# Designing a minibinder against Azospirillum HypC

A leucine in the N-terminal loop of the target, hydrogenase expression/formation protein HypC from Azospirillum, marked the binding site. Around it lay a largely nonpolar helical face and strands bearing both hydrophobic and basic side chains.

Target sequence: MCLGIPMRVLETDGFTARCAGRGEERRVNVMLIDEVPEGGWVLVHLGRAVRALEAEEVEPLNRALDAILLAAQGENVDHLFTDLIEKASA

Starting minibinder, 94 residues: SSEILRIMERAEEAIARASDSEEARKAYYLLLAYRGAASIQFSGVRDEETRRAGADELRGGIDEVERRLRPAAGGDPDIEEALRLLRELRRVLD

In silico complex, binder last:
Amino acid sequence: MCLGIPMRVLETDGFTARCAGRGEERRVNVMLIDEVPEGGWVLVHLGRAVRALEAEEVEPLNRALDAILLAAQGENVDHLFTDLIEKASA
Amino acid sequence: SSEILRIMERAEEAIARASDSEEARKAYYLLLAYRGAASIQFSGVRDEETRRAGADELRGGIDEVERRLRPAAGGDPDIEEALRLLRELRRVLD
Repeated sequence: MCLGIPMRVLETDGFTARCAGRGEERRVNVMLIDEVPEGGWVLVHLGRAVRALEAEEVEPLNRALDAILLAAQGENVDHLFTDLIEKASA
Repeated sequence: SSEILRIMERAEEAIARASDSEEARKAYYLLLAYRGAASIQFSGVRDEETRRAGADELRGGIDEVERRLRPAAGGDPDIEEALRLLRELRRVLD
């Protein structure tokens, strides 16, 4: 899957950052974006941070990514969409 | 872009009006998931390689949504409208 994933910045020197998200931890190039402090979130694509993320964007993105992966495998994803449907209906 | 998200939303609305089959329901949820991801993936991302890769991934998702809708299309005007909107979306991504 070539979509970006949300990762939390654990430490950074302004050029690269150690980041964690979706069960992985890796050093990420952060030179494409404005500085994101320790504890902040970034969208990571192909080893690069491509934008900063607000904390509120992380959970919905992870649910969408989970749903895409499971649906691509032919799995039933109704449970992942219950929350999305409820928020859209509010 | 916002045009992409608007077309996706319209297609979702059409599927929702028509959806009585498991495959149409799966298509609806898959399209919802892709719109949620796209709304975050394209917003504020300036890197052209990332934008192009995101567009390619979305195009593949549209193909899968269409594949799931095809069995339900047989004379259903809402499914036919969804399929038309998905074709338009593909053109916008190109």

Nothing here was measured: every structure and every effect on binding was a computed prediction. Each step was made on, and compared with, the working design, meaning the best one so far.

## Step 1: Gly54Phe

Gly54Phe greatly increased predicted affinity and was carried forward. The glycine, in binder helix 3, had made no steady contact, whereas phenylalanine lay against target Leu3, Gly4, Leu43 and His45. The ring probably filled empty space between the target's N-terminal loop and strands, burying nonpolar surface.

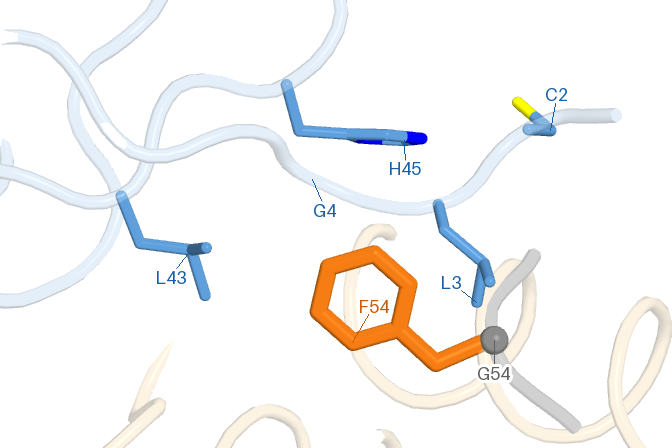
Gly54Phe, with the old side chain in gray, the new one in orange, and target Cys2, Leu3, Gly4, Leu43 and His45 in blue. Each close-up shows one of several predicted models, with close polar atoms joined by dashes; only those that persist from model to model count as bonds in the text.

## Step 2: Gln41Arg, Ser43Trp and Arg68Tyr

With Gln41Arg, Ser43Trp and Arg68Tyr, predicted affinity decreased sharply. The original residues, in helix 2, the following loop and helix 3, had hydrogen-bonded to the backbone of target Gly4, Arg51 and Ala71, respectively. The variant could not be placed reliably on the target. Crowding was a plausible cause, but no single change could be blamed.

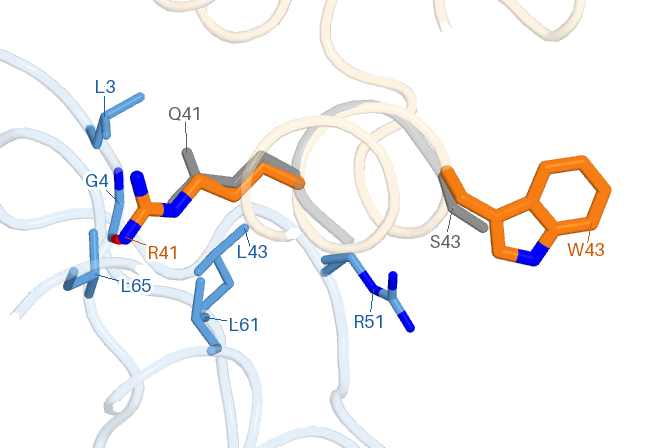
Gln41Arg and Ser43Trp, overlaid on the earlier design's pose, with target Leu3, Gly4, Leu43 and Arg51.

## Step 3: Ala37Ile and Ser39Ala

Ala37Ile and Ser39Ala, both in helix 2, increased predicted affinity and joined the working design. Alanine at 37 had only grazed the target, but isoleucine nestled against target Leu3, Ala64, Leu65 and Ile68. Binder Leu30 and Ala33 also gained contacts, while Gln41 lost its hydrogen bond. Position 39 made no steady contact in either form, so hydrophobic filling at 37 was the likelier explanation, though this step did not separate the two.

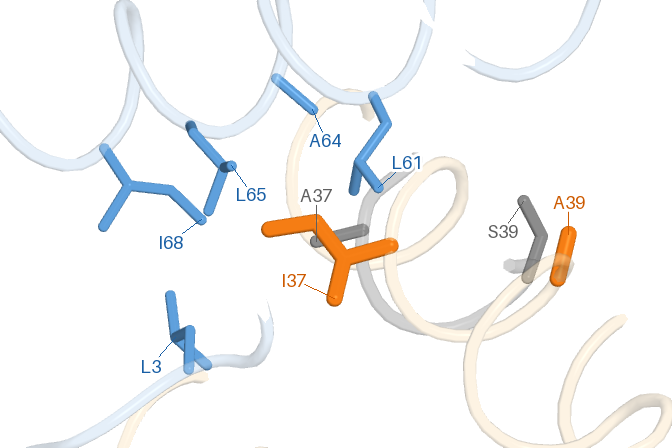
Ala37Ile and Ser39Ala with target Leu3, Leu61, Ala64, Leu65 and Ile68.

## Step 4: Gly36Glu, Ile37Trp and Ala53Glu

Together, Gly36Glu, Ile37Trp and Ala53Glu decreased predicted affinity. Binder Glu36 in helix 2 formed a new salt bridge with target Arg63, and Glu53 in helix 3 hydrogen-bonded to target His45. However, binder positions 33 and 37 both lost touch with target Ala64. The added polar contacts apparently did not compensate for the altered packing.

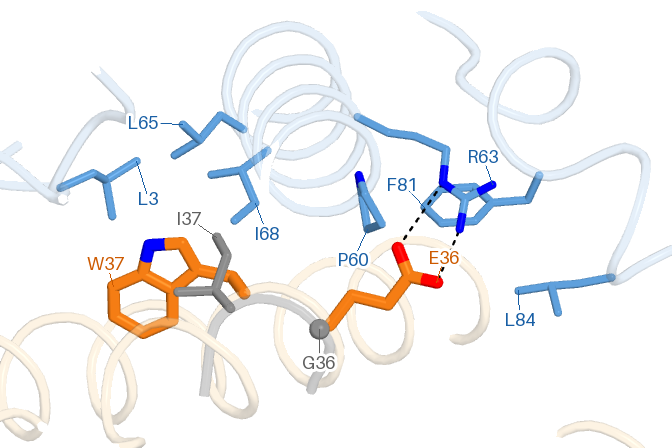
Ile37Trp and Gly36Glu with target Leu3, Arg63, Leu65 and Ile68.

## Step 5: Ile37Trp

Ile37Trp alone decreased predicted affinity. Tryptophan kept isoleucine's contacts with target Leu3, Leu65 and Ile68 but missed Ala64. Binder Leu30 and Ala33 also came away from target Ile68 and Ala64, respectively. In these surroundings, the bulky ring seemed to seat helix 2 less snugly.

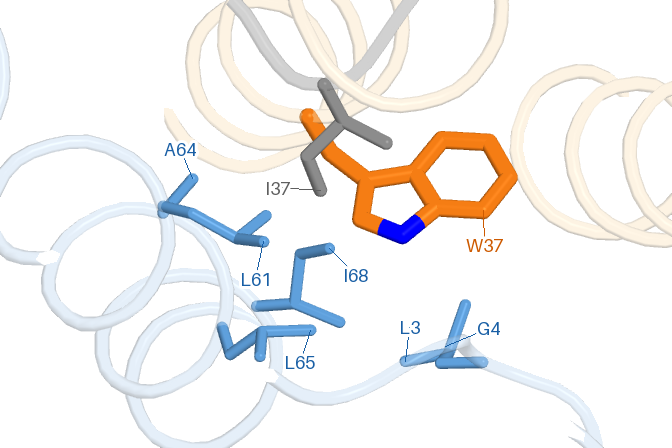
Ile37Trp with target Leu3, Ala64, Leu65 and Ile68.

## Step 6: Gly36Glu and Ile37Trp

When Gly36Glu accompanied Ile37Trp, predicted affinity decreased. Binder Glu36 again paired with target Arg63, but position 37 lost target Ala64, and binder Ala33 lost both target Ala64 and Ile68. A surface salt bridge competes with water, which may explain why it failed to rescue the tryptophan.

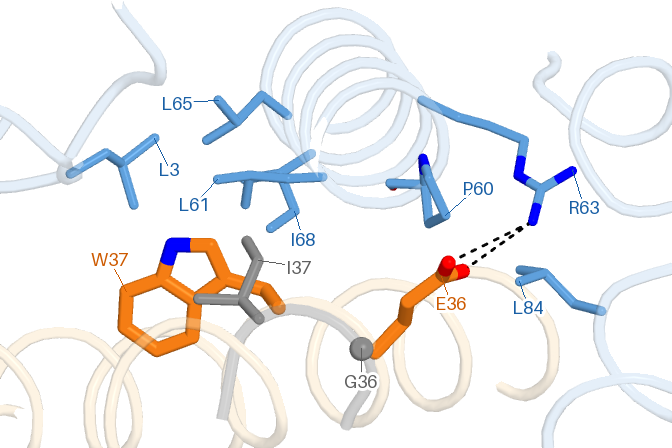
Ile37Trp and Gly36Glu with target Leu3, Pro60, Arg63 and Ile68.

## Step 7: Leu5Glu, Ala33Val and Glu57Ser

Leu5Glu, Ala33Val and Glu57Ser brought a decrease in predicted affinity. Position 5, in helix 1, stayed off the interface, and valine at 33, in helix 2, added contacts with target Ala67 and Phe81. In helix 3, serine at 57 still touched target Met1 and Leu3 but lost glutamate's hydrogen bond to the target Cys2 backbone. That loss may have mattered, although the other changes could also have contributed.

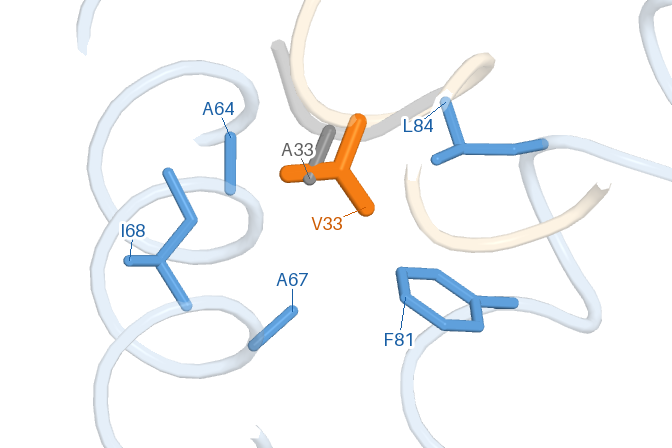
Ala33Val with target Ala64, Ala67, Ile68 and Phe81.

## Step 8: Val45Ile and Arg68Leu

After Val45Ile and Arg68Leu, predicted affinity decreased. Isoleucine in the binder loop met target Val50 and Arg51, just as valine had, while leucine at 68 gave up the hydrogen bond to the target Ala71 backbone. Either the extra bulk in the loop or the replacement of arginine could have been responsible.

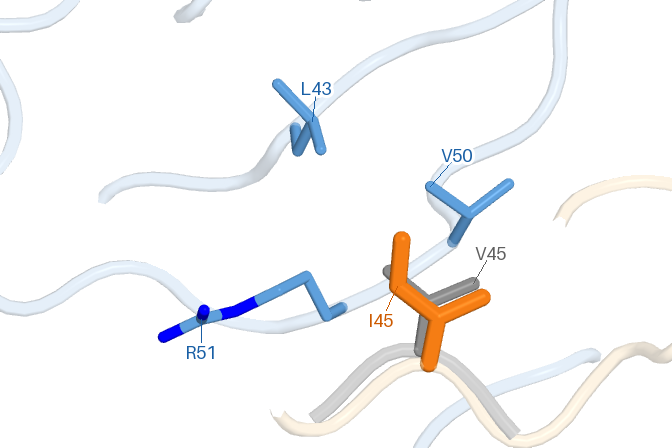
Val45Ile with target Leu43, Val50 and Arg51.

## Step 9: Ile37Trp and Gly60Arg

Ile37Trp with Gly60Arg produced a large decrease in predicted affinity. Tryptophan retained target Leu3 and Ile68 but lost Ala64 and Leu65. Position 60, in helix 3, had no steady target contact before or after, so the contacts did not fully explain the size of the drop.

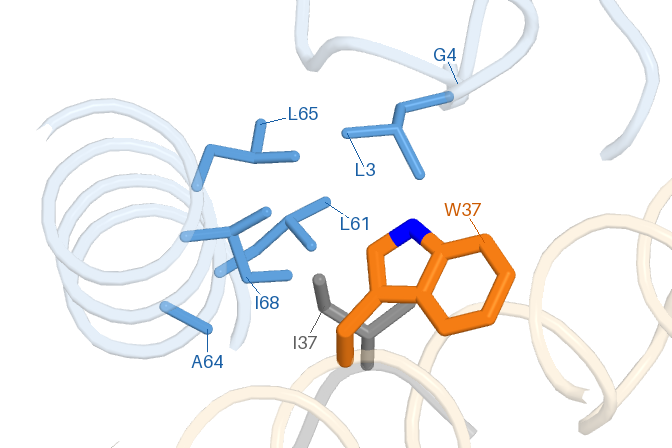
Ile37Trp with target Leu3, Leu61, Ala64, Leu65 and Ile68.

## Step 10: Ser19Gly, Tyr28Arg and Ile37Trp

Combining Ser19Gly, Tyr28Arg and Ile37Trp decreased predicted affinity. Loop position 19 remained outside the interface, and position 28, in helix 2, lost a glancing contact with target Ile85. Tryptophan again missed target Ala64 and Leu65, consistent with the poorer fit inferred earlier.

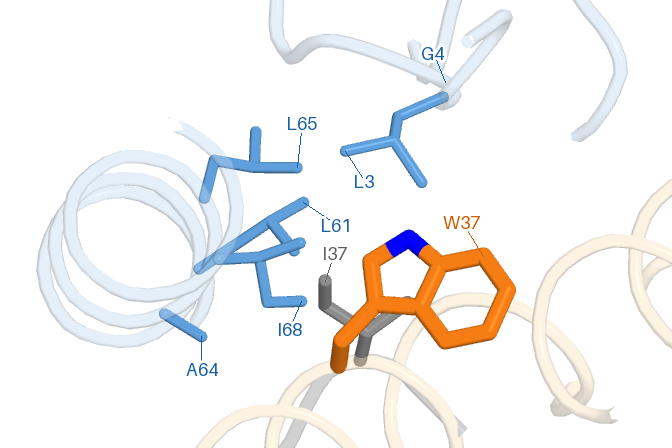
Ile37Trp with target Leu3, Gly4, Ala64, Leu65 and Ile68.

## Step 11: Ile37Trp, Gln41Val and Glu64Phe

Combining Ile37Trp, Gln41Val and Glu64Phe increased predicted affinity, and all three were kept. Tryptophan rested on target Leu3 and Ile68 and now also hydrogen-bonded to the Leu3 backbone. Valine at 41 settled against target Leu43, which glutamine had only brushed. Phenylalanine at 64, in helix 3, reached target Ala72, where glutamate had made no steady contact.

Every earlier tryptophan variant had retained binder Gln41, so the smaller valine may have let the ring sit better. The new phenylalanine contact may also have helped, and the gain belonged to the set.

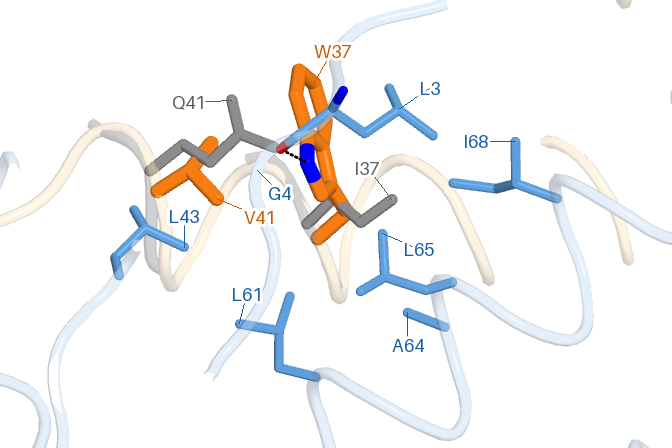
Ile37Trp and Gln41Val with target Leu3, Gly4, Leu43 and Ile68.

## Step 12: Arg25Lys and Arg68Pro

Arg25Lys and Arg68Pro left predicted affinity about level and were not adopted. Position 25, in helix 2, lost its salt bridge with target Asp78, and position 68 lost its hydrogen bond to target Ala71. Both links appeared dispensable, hinting that the missing Ala71 bond had not driven the decrease in step 8.

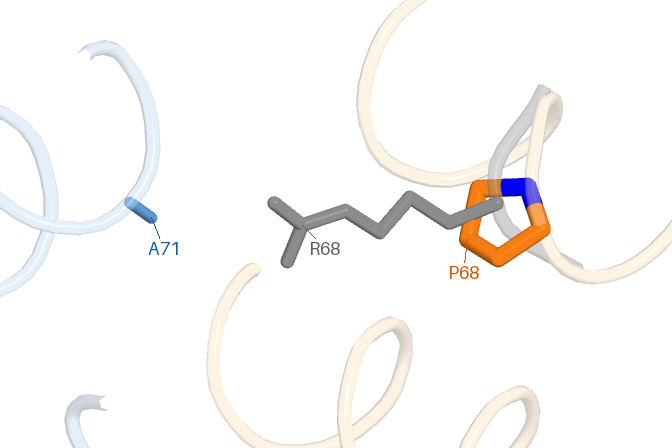
Arg68Pro with target Ala71.

## Step 13: Arg35Ala and Glu57Arg

With Arg35Ala and Glu57Arg, predicted affinity decreased steeply, and no reliable binding pose emerged. Binder Arg35, in helix 2, had made no steady target contact, whereas Glu57 had lain along target Met1, Cys2 and Leu3, hydrogen-bonding to the Cys2 backbone. An arginine side chain cannot replace glutamate as a hydrogen-bond acceptor. As in step 7, position 57 was a suspect, but it was never changed alone.

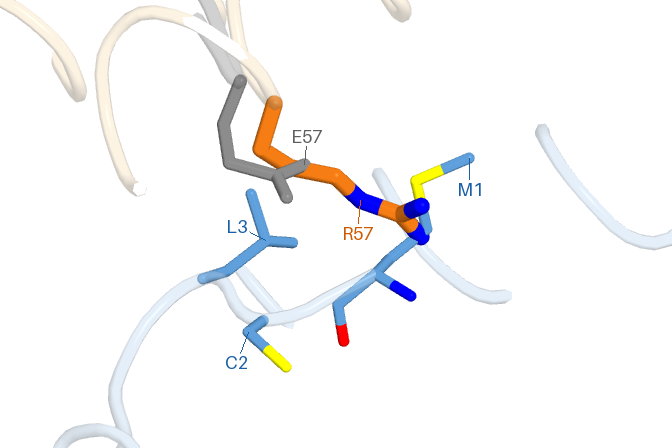
Glu57Arg, overlaid on the earlier design's pose, with target Met1, Cys2 and Leu3.

## Step 14: Trp37Ala, Val41Gln and Phe64Glu

Trp37Ala, Val41Gln and Phe64Glu restored three starting residues and greatly decreased predicted affinity. Alanine at 37 scarcely reached the target's helical face, and glutamate at 64 lost target Ala72. Glutamine at 41 regained its hydrogen bond to target Gly4, which was apparently a poor exchange for the lost hydrophobic packing.

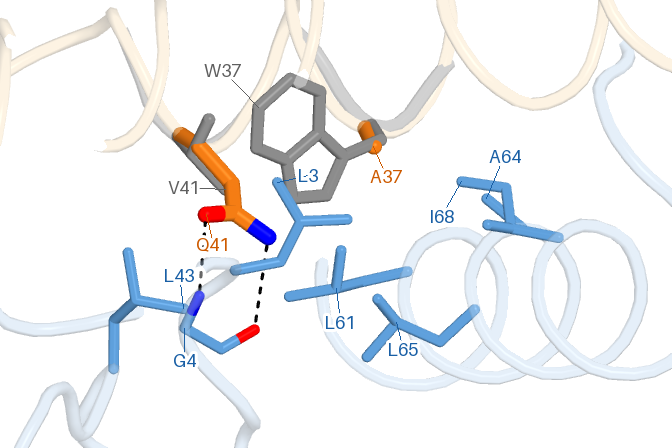
Val41Gln and Trp37Ala with target Leu3, Gly4, Leu43 and Ile68.

## Step 15: Tyr29Val

Tyr29Val made little difference to predicted affinity, and the working design kept tyrosine. Either residue at this helix 2 position touched target Phe81, although binder Leu32 lost its own contact with that ring in the variant. An aromatic side chain therefore seemed unnecessary at 29.

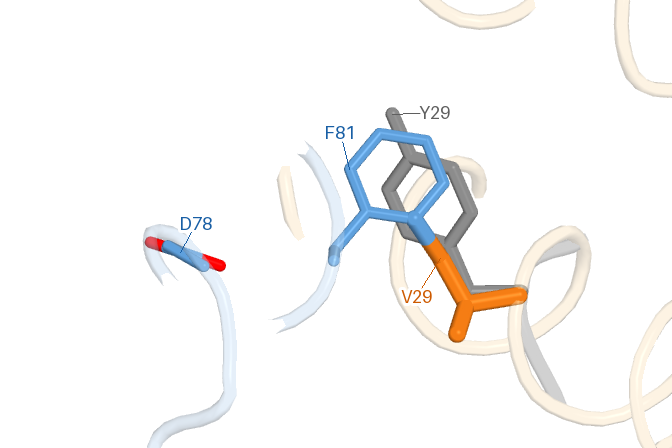
Tyr29Val with target Asp78 and Phe81.

## Step 16: Glu49Lys

After Glu49Lys, predicted affinity was essentially unchanged, and the change was not retained. The charge reversal in helix 3 removed a salt bridge with target Arg48 and left no steady contact. That pairing probably contributed little, as is common for charges exposed to water.

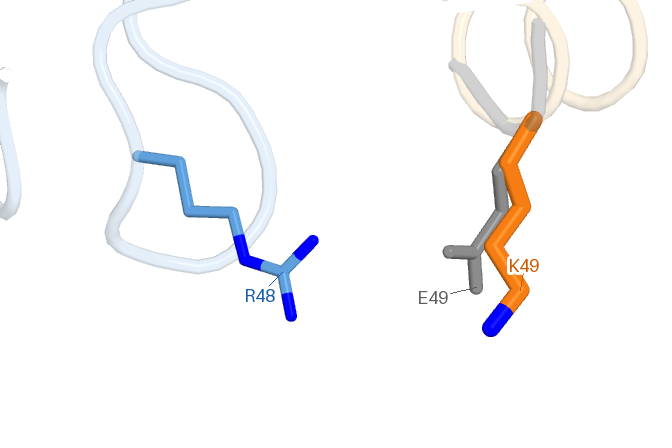
Glu49Lys with target Arg48.

## The final design

The best design came from step 11, with predicted affinity far above that of the start. It carried Ala37Trp, Ser39Ala, Gln41Val, Gly54Phe and Glu64Phe.

Final sequence: SSEILRIMERAEEAIARASDSEEARKAYYLLLAYRGWAAIVFSGVRDEETRRAFADELRGGIDFVERRLRPAAGGDPDIEEALRLLRELRRVLD

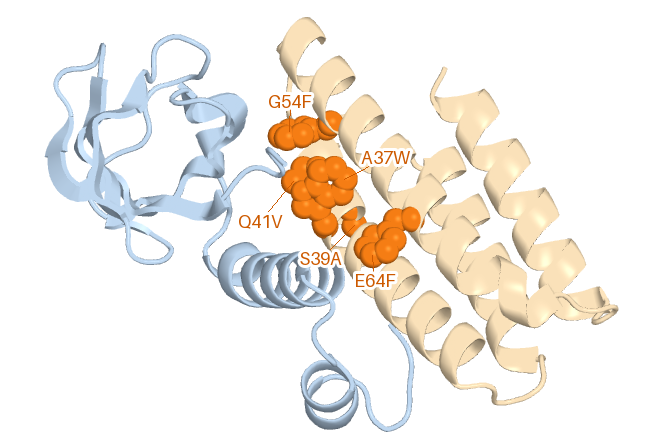
The whole final complex, with the target in pale blue, the binder in pale orange, and side chains that differ from the start as orange spheres.

## What the predictions favored

Above all, the predictions favored hydrophobic filling around target Leu3 and the neighboring strands and helix. Phenylalanine at binder position 54, which finally lay on target Leu43, His45 and Val50, gave the clearest single gain. Position 37 called for a substantial nonpolar side chain against target Leu3 and Ile68: isoleucine, or tryptophan when accompanied by binder Val41 and Phe64.

Binder Glu57 appeared worth keeping for its bond to the target's N-terminal backbone, as did binder Ile40, Ser43 and Val45 beside target Arg51. Salt bridges from binder positions 25 and 49 seemed optional, and adding one from 36 did not rescue a poorer fit. The changes to avoid were shrinking 37 or 54 to alanine or glycine, replacing Ile37 with tryptophan while keeping Gln41, and, less certainly, removing the acid at 57 or adding bulk at 41, 43 and 45.